# Binder design against a Nocardiaceae thioesterase

The target was a thioesterase family protein from Nocardiaceae, possibly a single domain of the full protein.

Target sequence: MTERKTFTCTLEVRWADSDRLGHVNNTKFVEYMQEARIKFLQSGPFARGAVVVRKMDVEFLRPLKDDSGPITVAISVLHVGNSSYTLRHVITDVQGHPCGSGDAVLVGFDPRTETARPLSAEERAVLEEYVAAPVA

The site centred on a target strand running from V52 to F60, followed by a loop from L61 to L64. Nearby lay another loop holding H23 and N25, a helix carrying N26, T27, F29 and V30, and the strand residues F109 and E114.

Starting binder: DNPYRSLFGMRVTVEVEKVADDLWVVTVRVRRRGRREDWIIEIFIPGKGADVDFAIDNRGRLTVIVVIIDNDGRPHTFIRILQLPPN

The binder's first strand paired with the target's backbone at R54, M56, V58 and F60, while its fourth strand ran from target V53 to T27. Every structure here was predicted, and every verdict on binding was computed from those structures rather than measured. Each round changed the best design so far, called the incumbent. Changed residues always belong to the binder.

## The fourth strand near target F109

Round 1 made one change, G49→A, where the fourth-strand glycine had only grazed target F109. It was predicted to boost binding, and the variant became the incumbent. The new methyl group packed against F109, probably adding nonpolar contact with the ring. Alanine may also have steadied the strand, being less flexible than glycine.

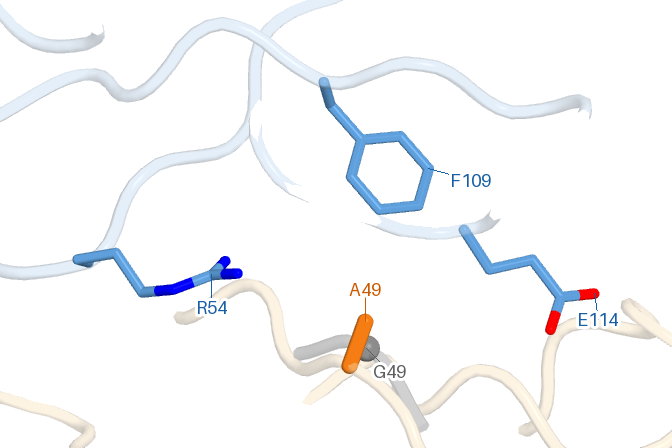
G49→A beside target R54, F109 and E114, with the old side chain gray, the new one orange and target residues blue. Here and below, any dashes link polar atoms that lie close in one sampled model; the description keeps to bonds found in a majority of the models.

## The paired strands and flanking loops

Round 2 combined V12→K and A50→D. V12 had shared backbone hydrogen bonding with target V58, and the backbone of A50 had bonded to target R54. The pair came out far behind in the prediction and was dropped. No reliable bound arrangement emerged. Either new charge could have been costly if buried in the interface, but their effects could not be separated.

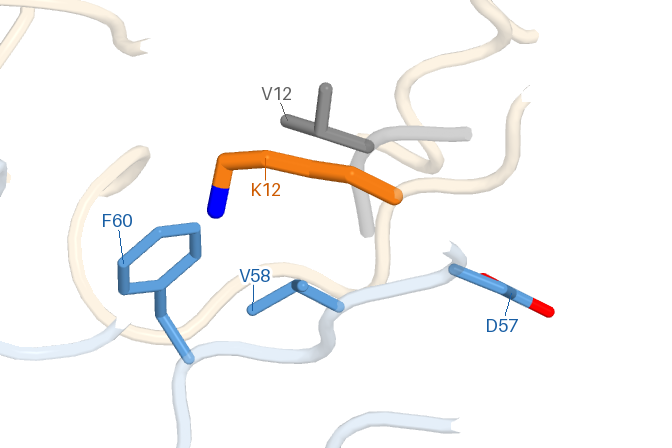
V12→K near target D57, V58 and F60, with the variant laid onto the earlier design's pose.

Round 3 tried N2→L, M10→W, V12→N and N71→K. The loop asparagines N2 and N71 had brushed target H23 and E114 respectively, while M10 and V12 had paired with the backbone of target F60 and V58. The set was expected to reduce affinity sharply and was discarded. The binder could not be placed with confidence. A bulky tryptophan or a polar asparagine may have upset the strand pairing.

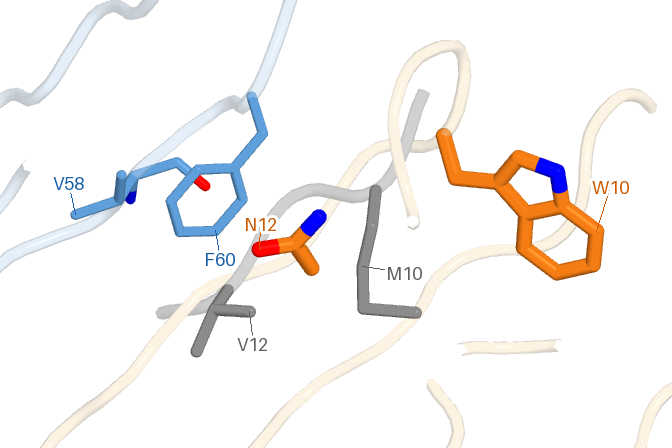
V12→N and M10→W beside target V58 and F60.

In round 4 the changes were L7→H, F8→W, D51→V and G73→K. L7 had rested on target N26, and F8 on target L61 and R62. D51 had packed on target V52 and bonded to the V53 backbone, while G73 had skimmed target E114. Together they were predicted to diminish binding greatly, so the incumbent stayed. W8 spread over target F60 through P63 and V51 made a backbone bond to V53, but H7 and K73 found no lasting partner. Binder A49, A50 and V52 also lost contacts with target F109 and R54, suggesting that the fourth strand had shifted.

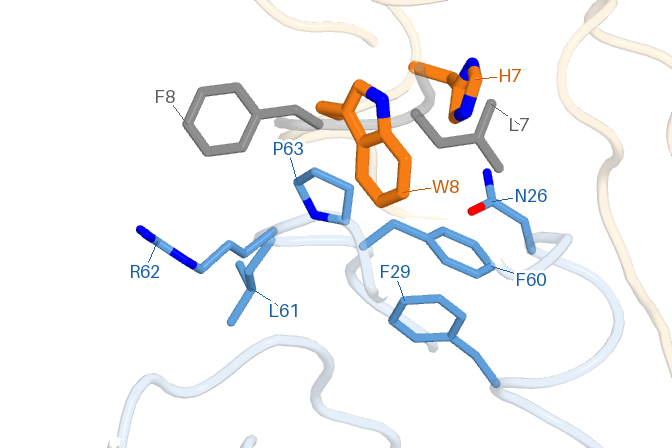
F8→W and L7→H among target N26, F29, F60, L61, R62 and P63.

Round 5 tested V12→T alone, at the backbone pairing with target V58. It fell far behind in the prediction and was rejected. The complex had no dependable pose. Threonine has nearly the shape of valine and also suits strands, so the likely problem was its hydroxyl, placed in the nonpolar surroundings of target V58 and F60.

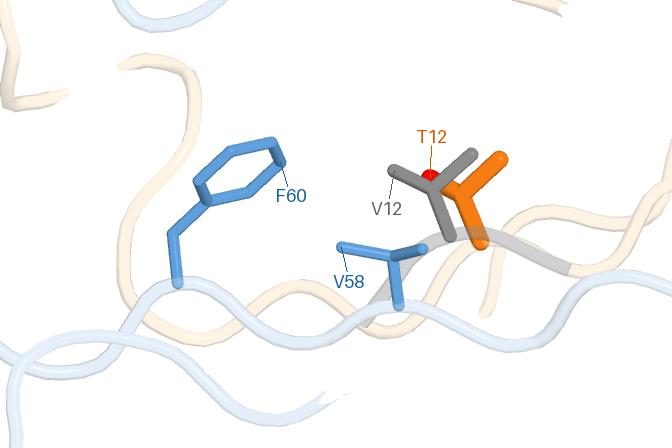
V12→T next to target V58 and F60.

Round 6 brought Y4→F, R5→H, L7→F and R11→L. Y4 had lain against target H23 and L7 against N26, while R5 had no regular partner. R11 had formed a salt bridge with target D57 and packed on E59. This variant was expected to reduce affinity and was not kept. F4 still met H23, H5 brushed N26, and F7 reached both N26 and F60. L11 touched D57 and E59 but could not pair with their charges. Binder D53 gained a hydrogen bond to target Q34, while binder T13 lost its bond to D57. Weaker polar contact around D57 was a plausible cause.

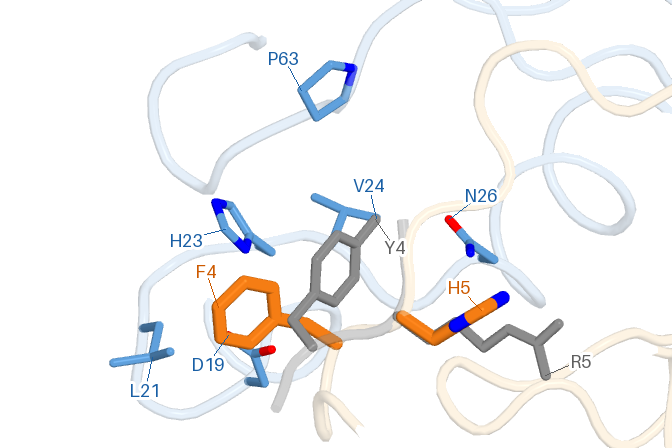
Y4→F and R5→H with target D19, L21, H23, V24, N26 and P63.

Round 7 paired T13→F with N58→Q. T13 had packed on target K55 and D57 and hydrogen-bonded to D57, and loop residue N58 had bonded to target N26. The prediction put the pair far behind, and it was set aside. F13 kept only packing on D57, Q58 just grazed target D19 and N25, and binder V52 came off target R54. Both original hydrogen bonds were gone, probably because phenylalanine has no hydroxyl and glutamine holds its amide farther out.

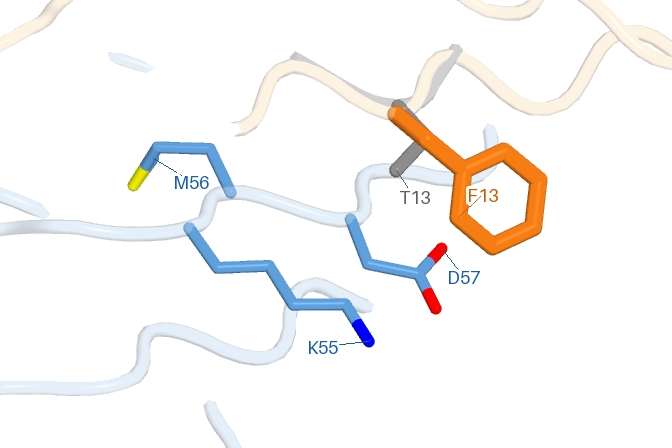
T13→F facing target K55, M56 and D57.

Round 8 introduced V12→R by itself, opposite target V58. It was predicted to diminish binding severely and was dropped. No trustworthy pose formed. Although acidic target D57 and E59 were close in sequence, side chains alternate along a strand, and position 12 apparently faced the nonpolar side. That would account for the results with lysine, asparagine and threonine too.

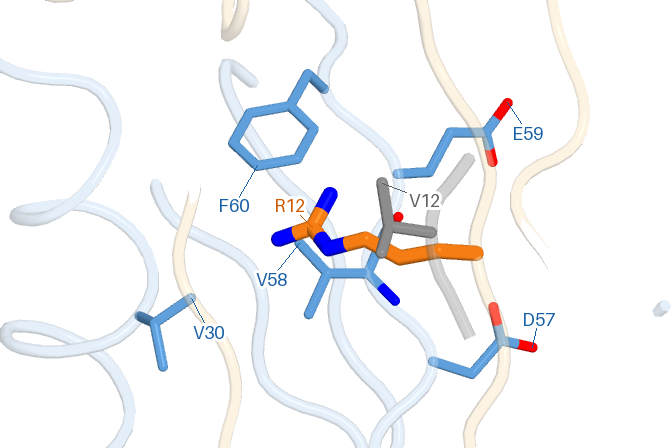
V12→R near target V30, D57, V58, E59 and F60, with the variant laid onto the earlier design's pose.

Round 9 changed the binder's opening loop with Y4→H and L7→I, where the old residues had packed on target H23 and N26 respectively. The variant came out about level in the prediction, and the incumbent remained. H4 made no steady contact, whereas I7 kept N26 and added target F60. The loss and gain may have cancelled, or neither may have mattered much.

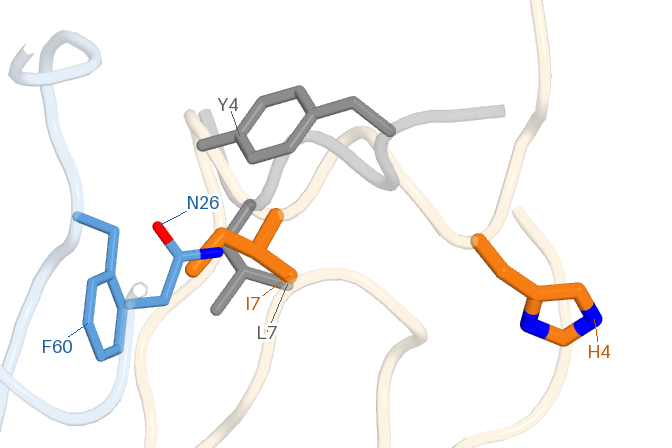
Y4→H and L7→I with target N26 and F60, the old binder laid onto the new pose.

Round 10 made the single change V16→D. This first-strand valine had paired with the backbone of target R54 and packed against that residue. A large reduction in affinity was expected, and the change was rejected. The binder had no confident placement. Despite the nearby arginine, aspartate is a poor strand former and costly to shield from water, so it may have undone this end of the pairing.

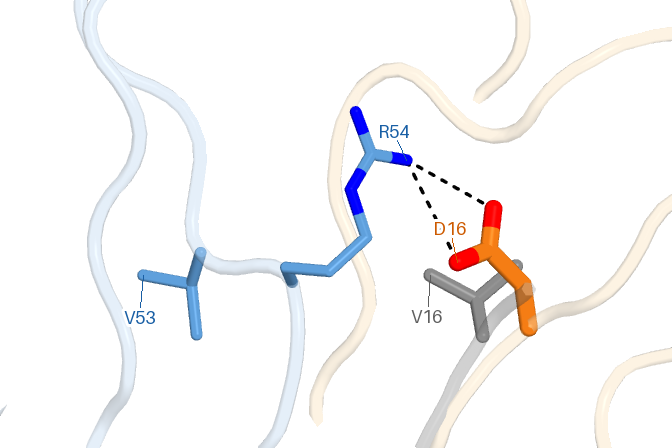
V16→D beside target V53 and R54.

## Contacts around target V52 and F60

Round 11 combined D51→A and I56→L in the fourth strand. D51 had packed on target V52 and bonded to the V53 backbone, while I56 had made a backbone bond with target T27 and packed on F60. The pair came out ahead in the prediction and became the incumbent. A51 kept the packing without the hydrogen bond, and L56 kept both contacts. With no new partners, the contacts did not explain the gain. Removing a partly buried charge or improving the fit on F60 were both possible.

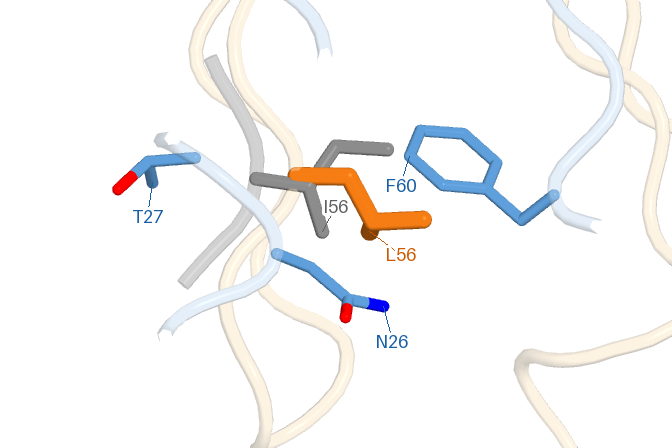
I56→L among target N26, T27 and F60.

Round 12 isolated F8→L, at a loop residue that had nestled among target F29, F60, L61, R62 and P63. The change was predicted to diminish binding and was not carried forward. L8 reached only L61 and R62. Binder L7 picked up target N26, but binder Y4 left H23. Leucine was probably too small to span the pocket that the flat ring had filled.

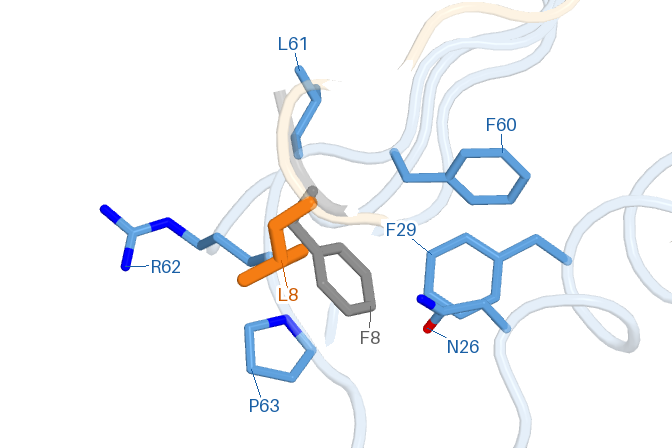
F8→L with target N26, F29, F60, L61, R62 and P63.

Round 13 applied T13→V, W24→F, A51→V and F54→I. T13 had touched target K55 and bonded to D57, second-strand W24 had packed on target R54, and A51 on target V52. F54 had covered target V30, M56, V58 and F60. The set was expected to reduce affinity steeply, leaving the incumbent in place. V13 kept its packing but lost the hydrogen bond, F24 lost touch with the target, V51 stayed on V52, and I54 merely brushed V30. Binder A50 and V52 lost their backbone bonds to target R54 and V53, and V52 its packing on R54. An underfilled nonpolar patch may have loosened the fourth strand.

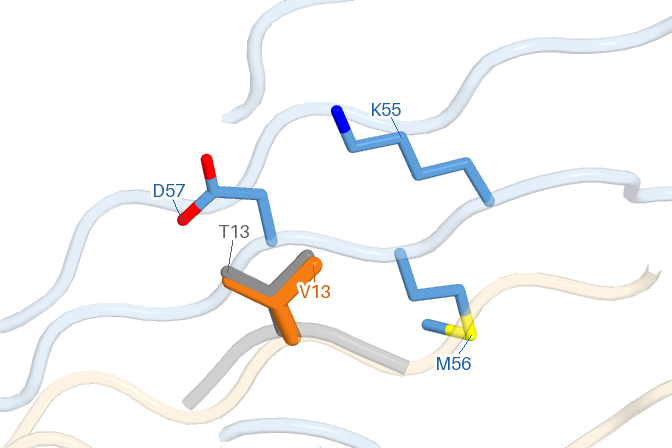
T13→V opposite target K55, M56 and D57.

## The rim of the interface

Round 14 made R5→H, F44→R, D53→T and D72→R. Of the old residues, only fourth-strand D53 had met the target, lightly, at V30 and Q34. These changes were predicted to boost binding, and all passed into the new incumbent. T53 grazed target V30 and M56, and the others still made no steady contact, so the contacts gave little explanation. A neutral, strand-friendly threonine may have suited the nonpolar neighbours, or the more positive overall charge may have helped.

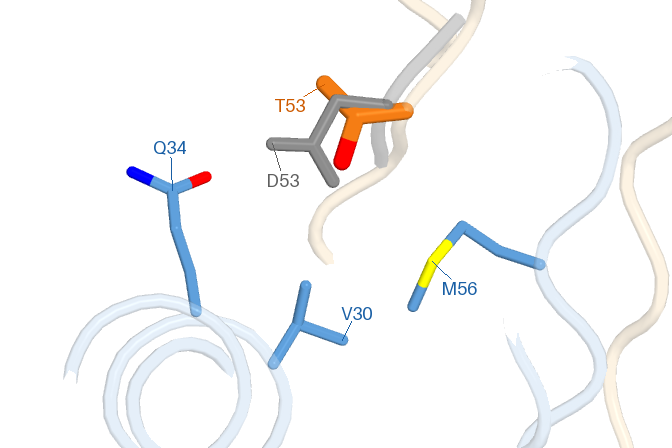
D53→T near target V30, Q34 and M56.

Round 15 tried P3→S, W24→F, K48→R and A51→S. P3 had no steady partner, W24 had packed on target R54, K48 had leaned on target E114 with a salt bridge, and A51 had rested on target V52. The variant was expected to enhance affinity and took over as incumbent. S3 and F24 stayed clear of the target, and R48 kept the salt bridge. S51 retained its packing and bonded to the target V53 backbone, and binder V52 now packed on V53. Binder R11 came off target E59, and A50 lost its bond to R54. Serine may have helped by restoring the original aspartate's hydrogen bond without its charge, though it was not tested alone.

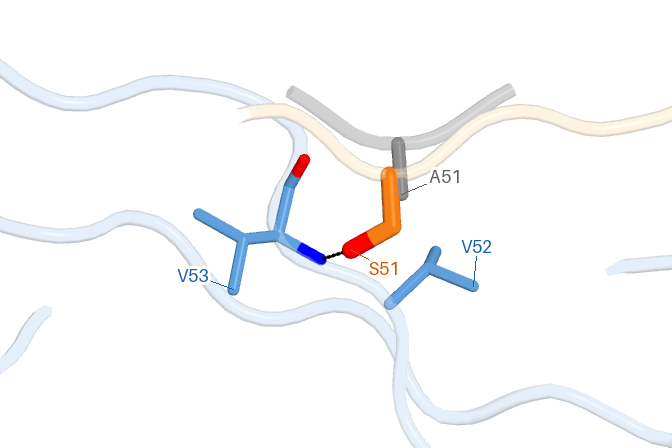
A51→S beside target V52 and V53.

## The nonpolar patch and its neighbours

Round 16 joined E15→R with F54→Y. E15 had packed on target K55 and formed a salt bridge with it, while F54 had sat on target V30, M56, V58 and F60. The prediction placed the variant far behind, and it was discarded. No reliable pose remained. Arginine probably turned attraction to K55 into repulsion, while the tyrosine hydroxyl may have added a smaller cost in a nonpolar patch.

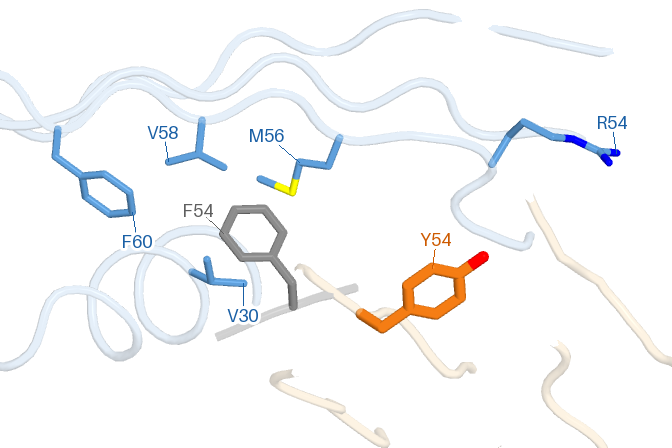
F54→Y among target V30, R54, M56, V58 and F60.

Round 17 comprised F8→E, V16→S, F54→Y and A55→I. F8 had filled the pocket between target F29 and P63, V16 had paired with and packed on target R54, F54 had covered the patch around target M56, and A55 had touched target T27. The combination was predicted to diminish binding and was not adopted. E8 only skimmed target F60, L61 and P63, and S16 kept just the backbone bond. Y54 held V30, M56 and V58 but not F60, and I55 stayed on T27. Binder L7 gained target N26 and F60, and R11 regained E59, while Y4 lost P63 and binder V52 lost its packing on V53. Thinner nonpolar packing was the likely cost. Since a pose survived with Y54, suspicion for round 16 fell more on E15→R.

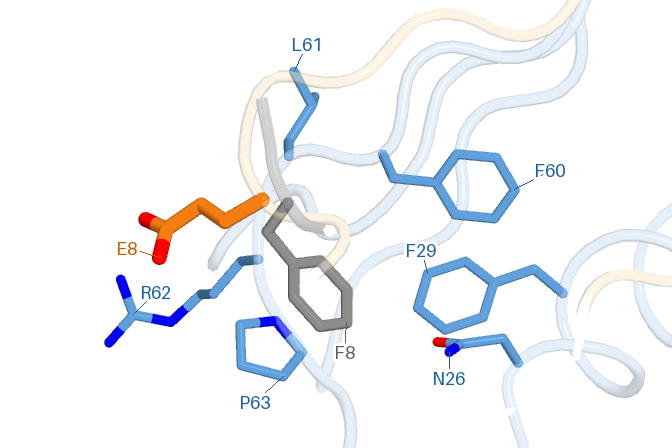
F8→E with target N26, F29, F60, L61, R62 and P63.

Round 18 made Y4→R, A49→N, S51→N and T53→I. Y4 had packed on target H23 and P63 and bonded to the L64 backbone. A49 had rested on target F109, S51 had touched target V52 and bonded to V53, and T53 had grazed target V30 and M56. Affinity was expected to drop greatly, and the incumbent stood. R4 and I53 had no lasting contacts, N49 only brushed target E114 and T115, and N51 kept its packing without the bond. Binder V52 lost its packing on V53, though L7 gained target N26 and R11 packed on D57. The larger asparagines may have fitted poorly where small residues had sat close to the target.

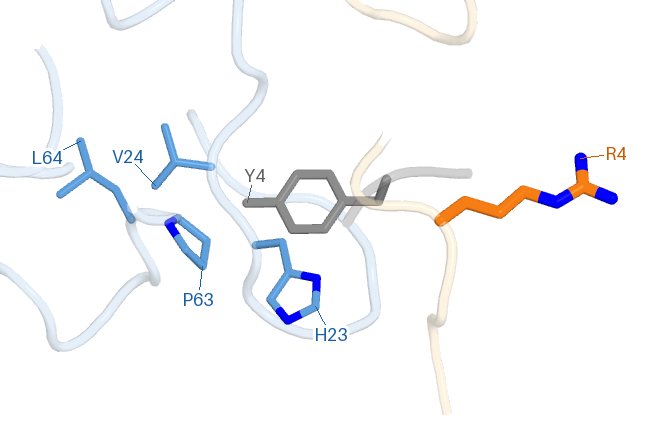
Y4→R near target H23, V24, P63 and L64.

Round 19 tested F8→M, E15→D, A50→I and F54→V. The phenylalanines had occupied their nonpolar sites on either side of target F60, E15 had formed a salt bridge with target K55, and A50 had lightly met target V52 and V53. This set came out far behind in the prediction and was dropped. It yielded no confident arrangement. Losing both rings may have removed too much packing, although the shorter acid and the bulkier residue at 50 could have contributed.

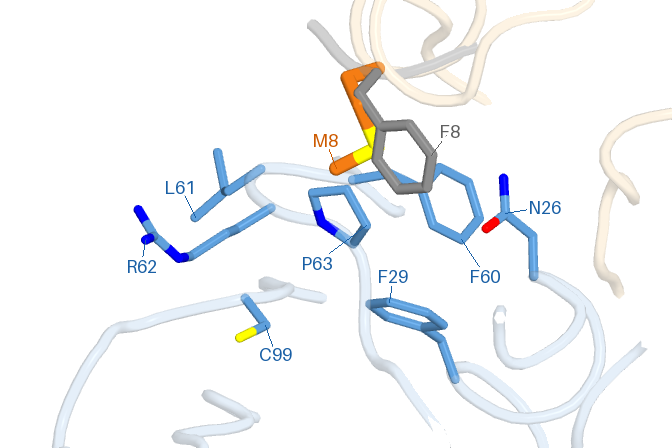
F8→M with target N26, F29, F60, L61, R62, P63 and C99.

## What the target wants from a binder

The best design was the incumbent from round 15, which came out far ahead of the start in the prediction and had a confidently modelled interface. It carried P3→S, R5→H, W24→F, F44→R, K48→R, G49→A, D51→S, D53→T, I56→L and D72→R.

Final binder: DNSYHSLFGMRVTVEVEKVADDLFVVTVRVRRRGRREDWIIEIRIPGRAASVTFALDNRGRLTVIVVIIDNRGRPHTFIRILQLPPN

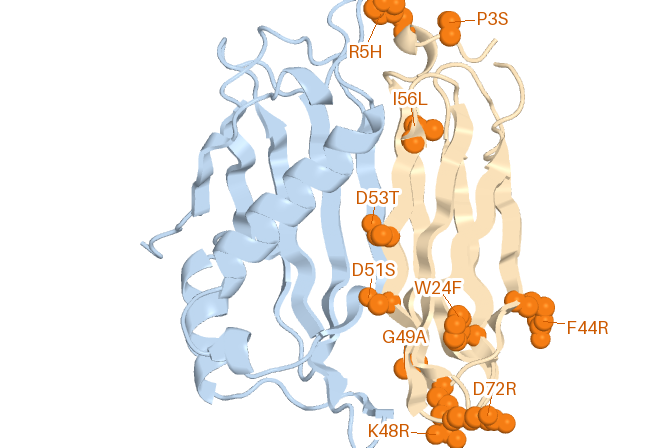
The whole final complex, with the target pale blue, the binder pale orange and side chains that differ from the start shown as orange spheres.

The predictions favored a binder strand, G9 to V16, paired with the backbone of target R54 to F60. They favored valine at binder positions 12 and 16, where a polar or charged residue at 12, or aspartate at 16, was enough to lose the pose. On the strand's other face they favored complementary polar groups: binder R11 and T13 toward target D57, and binder E15 toward target K55. That evidence came from combined changes.

Phenylalanine was preferred at binder position 8, among target F29 and F60 through P63, and less certainly at 54, over target V30, M56, V58 and F60. Along the fourth strand, the favored design put arginine against target E114, alanine against F109, serine against the V53 backbone and leucine against F60, with only the alanine's benefit shown alone. Its flanking loops placed Y4 by target H23 and P63, and N58 at the N26 backbone.

Above all, the predictions argued against polar groups on the strand's nonpolar face and smaller replacements for the two rings. More tentatively, they disfavored like charges across the paired strands and larger side chains at binder positions 49 and 51.